The starting design was an antibody Fv that sat across a loop-rich face of a ferredoxin from Halanaerobiaceae, with its heavy chain covering most of the site and its light chain along one edge.

Target sequence: MANPEDKFPENVRGPFFVDEGCISCGLCMEKAPYNFTFTVGDKHAIVNKQPETEEEQEQCMEALKSCPVDAIGFQ

Starting Fv, numbered sequentially along each chain: VH: EVQLVESGGGLVQPGGSLRLSCEASEIIISDYPMNWVRQAPGKGLEWVSIITPNGYTYYADSVKGRFTISRDNSKNTMYLQMNSLRAEDTAVYYCARHLGGGALAFWGQGTLVTVSS VL: QSVLTQPPSVSAAPGQKVTISCSGSSSNIGGHFFSWYQQLPGTAPKLLIYDASKRPSGIPDRFSGSKSGTSATLGITGLQTGDEADYYCGTLDSSSAHRVFGGGTKLTVL

Computed backbone of the complex, before any changes:
């Protein structure tokens, strides 16, 4: 389960976040391409846009459920 | 040019312990997820472990509880502490840094671990 | 668990082309994250293809990659004797943190 106390500071403000357990696998960007990106140098993923549509919300939830290290949270 | 150099391999009895090192140059390894990958003689590649920039660690099921990945940032060096070694752990061990998305772009030349009675 | 299947060997003459397949066994495997590695005898693996079809700097365009569903294909044209090596595909198993690799394909250039 992702820990809000460990979320990366580069996440944009909002309910979805990526925490420090991220392994830079890129799966979240496949699931929710409009909402997740890598930081410079591919060090980790972040939320760069909170979902704005029902489709994006569903994609972000799928990214959360699919993360192999449970590094994506919703608060 | 990024270089990764493994060391610490050797011959060890079953049940024994060994610590592998991976010294990096031209990158700061604490900035990237870093991996161990192994290859048994004549066999394919098997992922072993990863450490994230913030020190989170993950392991393959086959080594969980026996192997510990760690890092000393002042030496720019990653380690793999291998305990309770088994014959099936015999392999060349590589350290590797992946690109985003998991492709392993930078590899060391490997260090051989042989577990034999 | 290995979820990627490759043919154990392929061969062709110099100047010819080959393809090497990599087949995923479940929907947890695939997407654009396929990568291909060349391992020359006695050396470490070297990245040839990432994100299913992209070449790192220094890899000639006679190496190509493609994907379809849970499968990927490496293509090599203009075969040279120096291409004789083992070739591995790899990807992420989305059900775990594990990197997974195919069993490897030995390419012989005759």
């Amino acid at each position: 389960m992702a820990n809000p106390e460990d979320k990366f500071p580069e996440n944009v403000r909002g309910p979805f976040f990526v925490d420090e357990g991220c392994i830079s696998c890129g799966l979240c960007m496949e699931k929710a391409p409009y909402n997740f990106t890598f930081t410079v140098g591919d060090k980790h993923a972040i939320v760069n846009k909170q979902p704005e549509t029902e489709e994006e919300q569903e994609q972000c939830m799928e990214a959360l459920k699919s993360c192999p290290v449970d590094a994506i949270g919703f608060q | 040019e990024v270089q990764l150099v493994e060391s610490g391999g050797g011959l060890v009895q079953p049940g024994g312990s060994l610590r592998l090192s991976c010294e990096a140059s031209e990158i700061i390894i604490s900035d990237y997820p870093m991996n161990w990958v192994r290859q048994a003689p004549g066999k394919g590649l098997e992922w072993v472990s990863i450490i994230t920039p913030n020190g989170y660690t993950y392991y393959a099921d086959s080594v969980k509880g026996r192997f510990t990945i760690s890092r000393d940032n002042s030496k720019n060096t990653m380690y793999l502490q291998m305990n309770s070694l088994r014959a099936e752990d015999t392999a060349v061990y590589y350290c590797a840094r992946h690109l985003g998305g998991g492709a392993l772009a930078f590899w060391g030349q490997g260090t051989l671990v042989t577990v034999s009675s | 668990q290995s979820v990627l299947t490759q043919p154990p060997s392929v061969s062709a003459a110099p100047g010819q082309k080959v393809t090497i397949s990599c087949s995923g066994s479940s929907s947890n495997i695939g997407g654009h994250f396929f990568s291909w590695y060349q391992q020359l005898p006695g050396t470490a693996p070297k990245l040839l293809i990432y994100d299913a079809s992209k070449r790192p700097s220094g890899i000639p365009d006679r190496f190509s990659g493609s994907k379809s569903g849970t499968s990927a294909t490496l293509g090599i044209t203009g075969l040279q004797t120096g291409d004789e090596a083992d070739y591995y595909c790899g990807t992420l198993d989305s059900s775990s943190a594990h990197r997974v690799f195919g069993g490897g394909t030995k390419l012989t250039v005759l």

The target's loop from Glu20 to Gly26 lay at the centre. Heavy-chain Pro33, Ile50 and Tyr58 gathered around its Ile23, CDR-H2 covered Glu20 and Gly21, and CDR-H3 hydrogen-bonded to Ile23, Ser24 and nearby Asp42. The light chain rested against Cys25, Gly26, Leu27 and Glu30. All structures and outcomes described here are computed predictions, with no experimental test behind them.

The first variant combined heavy-chain G100Q with light-chain S96V. The backbone of Gly100 had hydrogen-bonded to the target's Asp42, while Ser96 only grazed Pro68. The pair was predicted to bind far worse, and no reliable complex emerged. Glutamine may have crowded CDR-H3, although the valine could also have contributed.

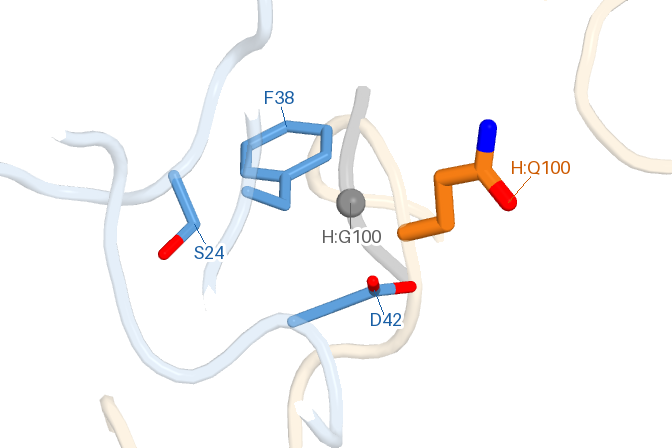
Heavy-chain G100Q near target Ser24, Phe38 and Asp42, with the old side chain in gray, the new one in orange and target residues in blue. These views use one predicted model apiece and draw its polar contacts as dashes; some don't hold up in repeat predictions, and the text doesn't count them.

Heavy-chain D31E and G100Y came next, lengthening the aspartate that formed a salt bridge with the target's Lys43 and replacing the same glycine beside Asp42. The calculation strongly disfavored this variant and left its placement uncertain. Since glutamate preserved the charge, the bulky tyrosine was the likelier cause.

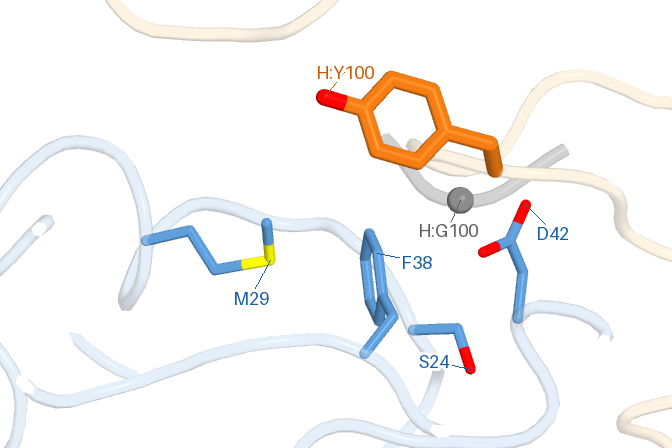
Heavy-chain G100Y with target Ser24, Met29, Phe38 and Asp42.

Heavy-chain Y56K and L99R introduced positive charges. Tyr56 had hydrogen-bonded to the target's Asp6 and lain against Glu20 and Gly21, whereas Leu99 only brushed Ser24 and Asp42. Predicted binding was essentially unchanged, and the starting design remained the current lead. Arg99 formed a salt bridge with Asp42, but Lys56 merely approached Asp19 and Asp70, and Gly100 lost its hydrogen bond. Gains and losses may have cancelled.

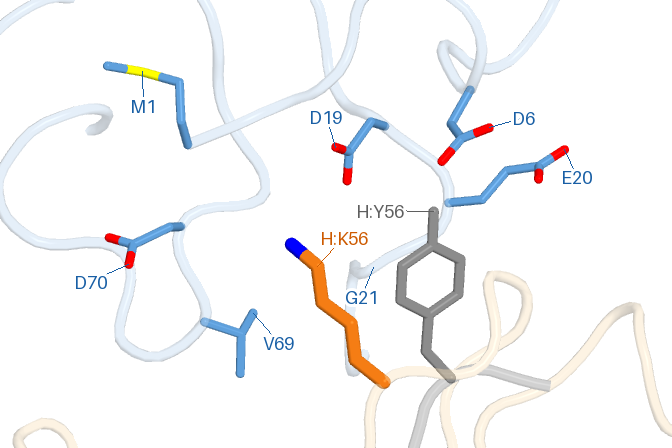
Heavy-chain Y56K among target Met1, Asp6, Asp19, Glu20, Gly21, Val69 and Asp70.

Heavy-chain I50L and N54V altered residues that packed against the target's Ile23 and Glu20, respectively. This variant was predicted to bind much worse and had no dependable pose. Valine removed a polar amide from an acidic neighbourhood, and leucine changed the branching beside Ile23; either could have spoiled the fit.

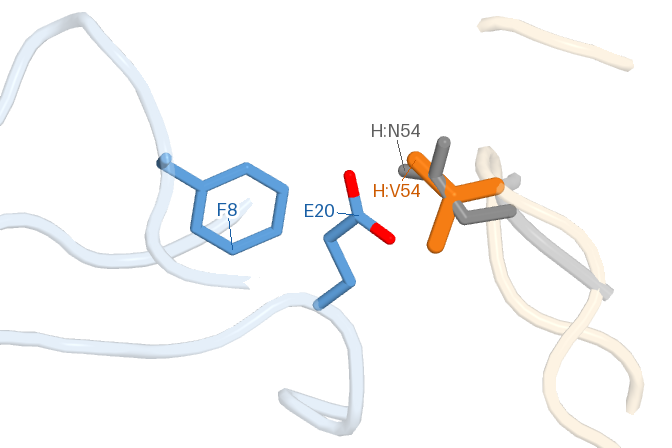
Heavy-chain N54V beside target Phe8 and Glu20.

Another variant paired heavy-chain P33I, at a proline touching the target's Ile23, with G100Y beside Asp42. It was heavily disfavored by the calculation, with no convincing binding mode. Large side chains at position 100 had now fared badly with different partners, which suggested limited room there and left the isoleucine's own effect unknown.

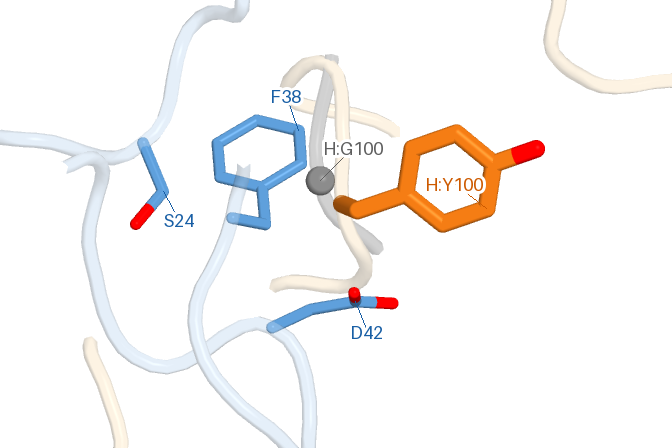
Heavy-chain G100Y near target Ser24, Phe38 and Asp42.

Heavy-chain D31V removed the charge facing the target's Lys43, while Y58H replaced a tyrosine that hydrogen-bonded to the Gly21 backbone and packed against Ile23 and Val69. Together they were predicted to bind far worse, and the complex could not be modelled with confidence. The missing charge, the shorter and more polar ring, or both might explain this.

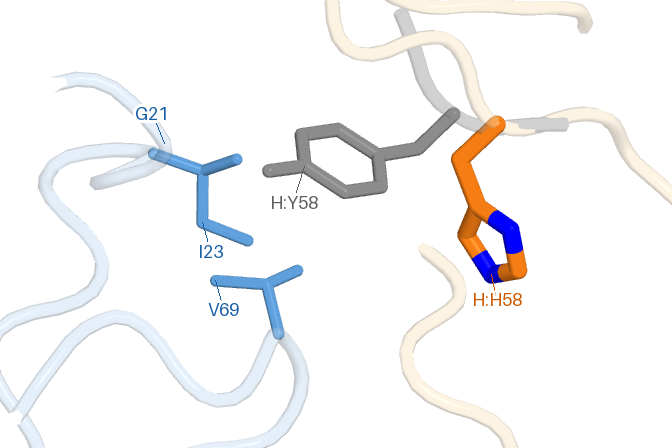
Heavy-chain Y58H with target Gly21, Ile23 and Val69.

Heavy-chain P53I was then combined with light-chain H32L. Pro53 had made no persistent contact, and His32 had rested on the target's Glu30. The variant was predicted to bind better and became the current lead.

Ile53 packed against Phe8 and Glu20 and formed a backbone hydrogen bond with Glu20; unlike proline, isoleucine has a backbone NH to donate. Neighbouring Thr52 settled onto Gly21, and Asn54 bonded to Asp6 and the Glu20 backbone. In the light chain, Leu32 found a nonpolar partner in the target's Leu27. These contacts apparently outweighed the loss of the heavy-chain Asp31 salt bridge, though neither mutation could be credited alone.

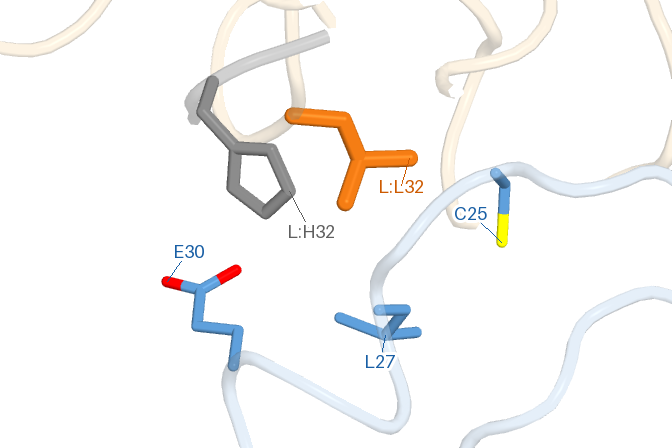
Light-chain H32L near target Cys25, Leu27 and Glu30, with the old binder laid onto the new pose.

Heavy-chain T52A, made on its own, trimmed the threonine lying against the target's Gly21. The calculation disfavored it. Alanine still touched Gly21 and the Asp31 salt bridge returned, but heavy-chain Asn54 lost its hydrogen bonds to Asp6 and the Gly21 backbone. Threonine therefore probably helped hold its neighbour in position.

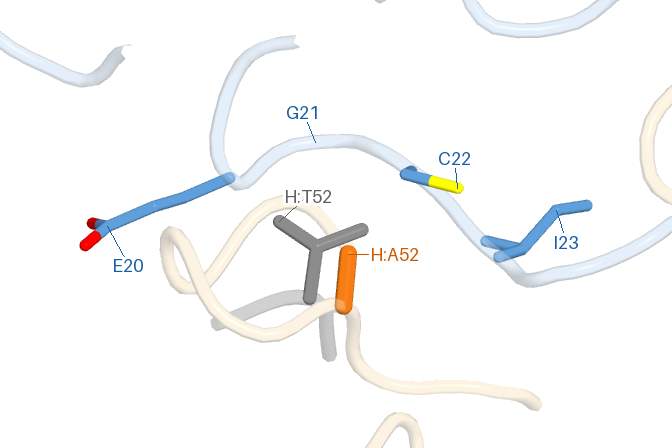
Heavy-chain T52A beside target Glu20, Gly21, Cys22 and Ile23.

Light-chain L32I and F33L changed the residues covering the target's Leu27 and Gly26. Predicted binding stayed about level, and the current lead was retained. Ile32 reached Leu27 and Glu30, while Leu33 still covered Gly26. This edge seemed to accept nonpolar side chains of several shapes.

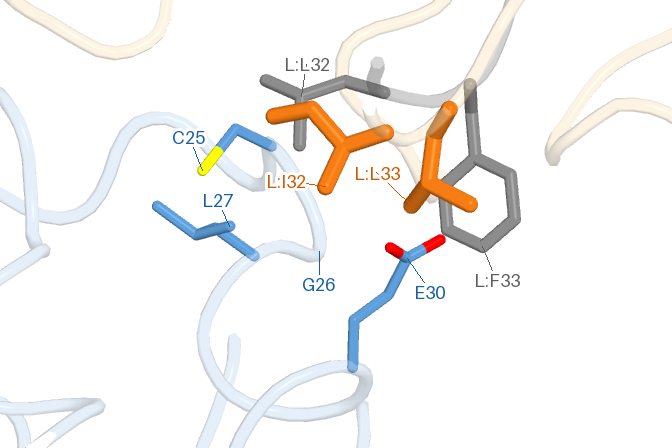
Light-chain L32I and F33L with target Cys25, Gly26, Leu27 and Glu30.

Heavy-chain G101Y put a ring on a residue whose backbone hydrogen-bonded to that of the target's Ser24. This single mutation was favored by the calculation and was carried forward. Tyr101 kept the backbone bond and packed against Phe38 and Asp42, while light-chain Asp51 no longer lay close to the like-charged Asp42. The ring probably covered surface that glycine had left bare, so adjacent glycines could differ sharply in the room they offered.

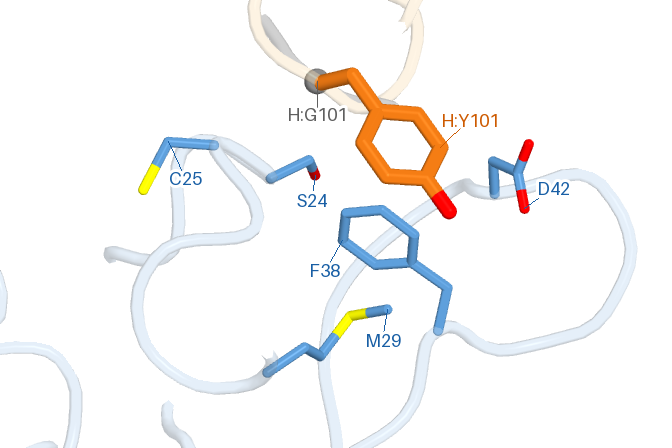
Heavy-chain G101Y among target Ser24, Cys25, Met29, Phe38 and Asp42.

Heavy-chain N54Y was tried with light-chain F33R. Asn54 had been hydrogen-bonded to the target's Asp6, Glu20 and Gly21, and Phe33 had covered Cys25, Gly26 and Glu30. The variant was predicted to bind far worse, with no trustworthy pose. Tyrosine could hardly have reproduced the compact amide's bonds, and arginine brought charge to a partly nonpolar patch, so both were plausible causes.

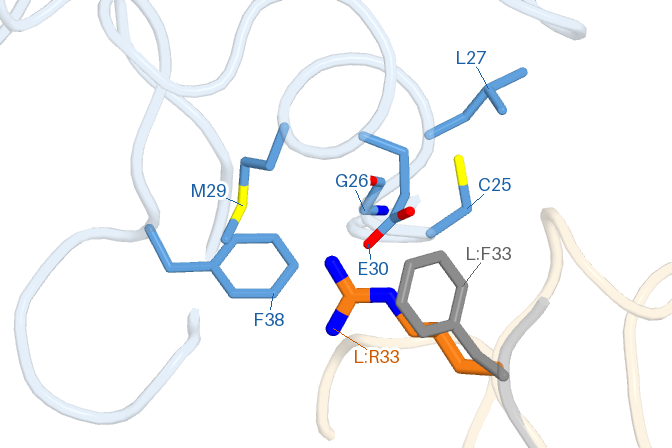
Light-chain F33R near target Cys25, Gly26, Leu27, Met29, Glu30 and Phe38, with the variant laid onto the earlier design's pose.

Heavy-chain H98Y and light-chain S94Y each introduced a tyrosine. His98 had packed against the target's Ile23 and hydrogen-bonded to its backbone; Ser94 only skimmed Leu27, Ser66 and Pro68. The calculation strongly disfavored the pair and settled on no reliable arrangement. Enlarging the central histidine may have broken its bond, although crowding at position 94 was also possible.

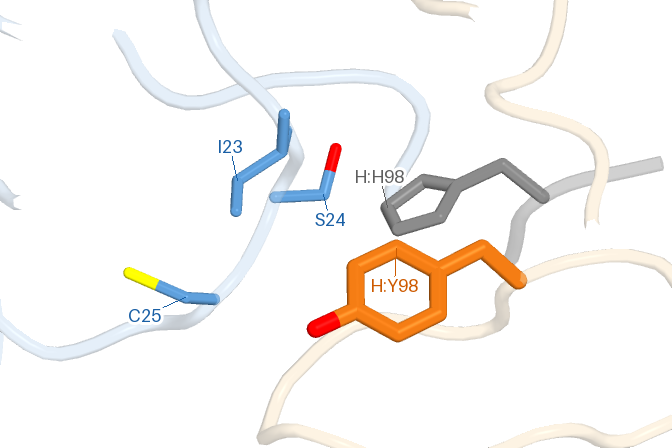
Heavy-chain H98Y beside target Ile23, Ser24 and Cys25.

Heavy-chain Y56R and L99D revisited positions that now made only glancing contact, Tyr56 with the target's Gly21 and Leu99 with Gly41 and Asp42. The resulting design was predicted to bind better and took over as the current lead.

Arg56 formed a salt bridge with Asp19 and hydrogen-bonded to the backbones of Met1, Val69 and Asp70. Its broad guanidinium group can engage several oxygens at once, which may explain why it made bonds that lysine had not. Asp99 only brushed Ser24. Elsewhere, light-chain Phe33 reached Phe38, and heavy-chain Tyr101 lost its backbone bond to Ser24. The contacts pointed to arginine, but its contribution was not isolated.

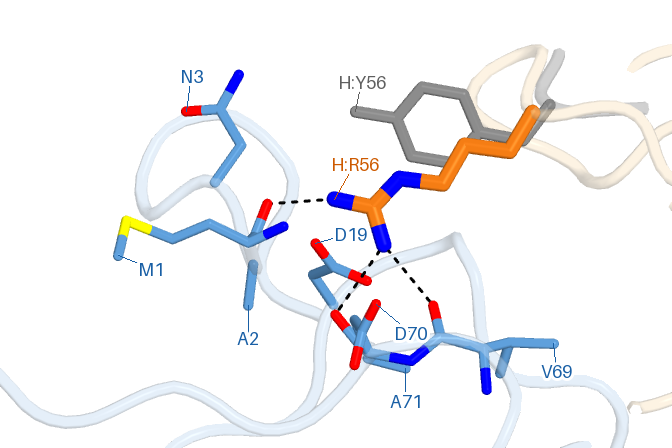
Heavy-chain Y56R with target Met1, Asp19, Val69, Asp70 and their neighbours.

Light-chain L32I was then made alone, replacing a leucine that touched the target's Cys25 and Leu27. The calculation showed no clear preference, so leucine stayed. Isoleucine kept Leu27 and exchanged Cys25 for Gly26 and Glu30, again suggesting that nonpolar character mattered more than exact branching.

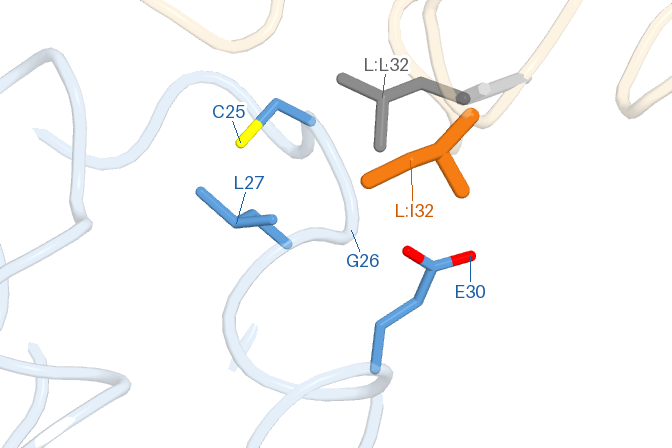
Light-chain L32I beside target Cys25, Gly26, Leu27 and Glu30.

Heavy-chain G100A added a methyl group where glycine now lay loosely against the target's Ser24, Asp42 and Lys43. Predicted binding hardly moved, and the mutation was not kept. Ala100 packed against Asp42 and heavy-chain Asp99 paired with Lys43, but Arg97 drew near that same lysine and Gly102 lost its backbone bond to Ser24. In this background, the position apparently had room for a small side chain.

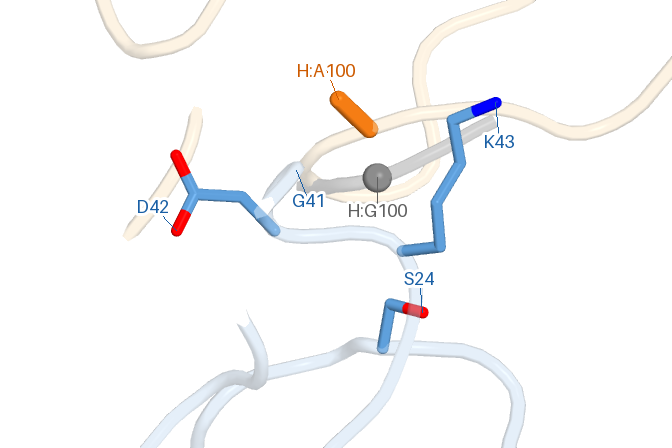
Heavy-chain G100A near target Ser24, Gly41, Asp42 and Lys43.

Heavy-chain D99S was combined with light-chain L32H, which restored the original histidine. Asp99 had only grazed the target's Ser24, while Leu32 packed against Cys25 and Leu27. This variant was predicted to bind worse. His32 hydrogen-bonded to Glu30 but gave up the leucine's packing, and Ser99 made little contact. Heavy-chain Arg56 also lost its bond to Asp70, and light-chain Phe33 left Phe38. The result fitted a nonpolar preference at position 32, though the serine may have shared responsibility.

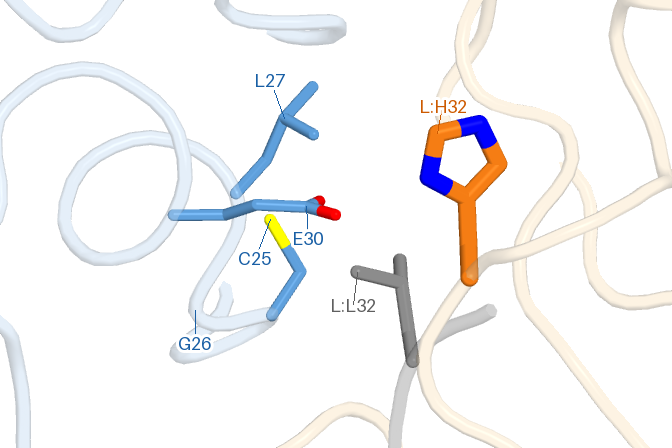
Light-chain L32H with target Cys25, Gly26, Leu27 and Glu30.

The best design overall carried heavy-chain P53I, Y56R, L99D and G101Y together with light-chain H32L. It was predicted to bind far better than the starting Fv, through a confidently modelled interface.

Final Fv: VH: EVQLVESGGGLVQPGGSLRLSCEASEIIISDYPMNWVRQAPGKGLEWVSIITINGRTYYADSVKGRFTISRDNSKNTMYLQMNSLRAEDTAVYYCARHDGYGALAFWGQGTLVTVSS VL: QSVLTQPPSVSAAPGQKVTISCSGSSSNIGGLFFSWYQQLPGTAPKLLIYDASKRPSGIPDRFSGSKSGTSATLGITGLQTGDEADYYCGTLDSSSAHRVFGGGTKLTVL

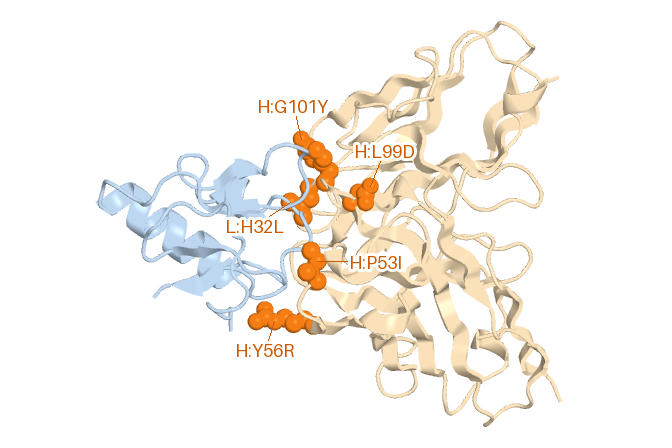
The whole final complex, with the target in pale blue, the binder in pale orange and side chains that differ from the start as orange spheres.

For this target, the predictions favored a binder that hydrogen-bonded to the exposed backbone from Glu20 to Ser24 and covered the nonpolar patches on either side. In the heavy chain, that meant threonine at 52 supporting a compact amide at 54, a hydrophobic residue with a free backbone NH at 53 beside Phe8 and Glu20, and arginine at 56 facing Asp19 and nearby backbone oxygens. Tyr58 covered the target's Val69, His98 held Ile23, and Gly102 bonded to Ser24. The clearest individual gain came from tyrosine at 101, against Phe38 and Asp42. In the light chain, the favored designs had leucine or isoleucine at 32 and nonpolar residues at 33 and 92, covering the stretch from Ile23 to Leu27.

The predictions argued against trimming heavy-chain Thr52 and, from paired mutations only, against bulk at heavy-chain 100, replacing Asn54 or His98, and histidine at light-chain 32 or arginine at 33. A new salt bridge did not by itself ensure a better prediction; the favored variants added packing or backbone hydrogen bonds while keeping their hold on the central loop.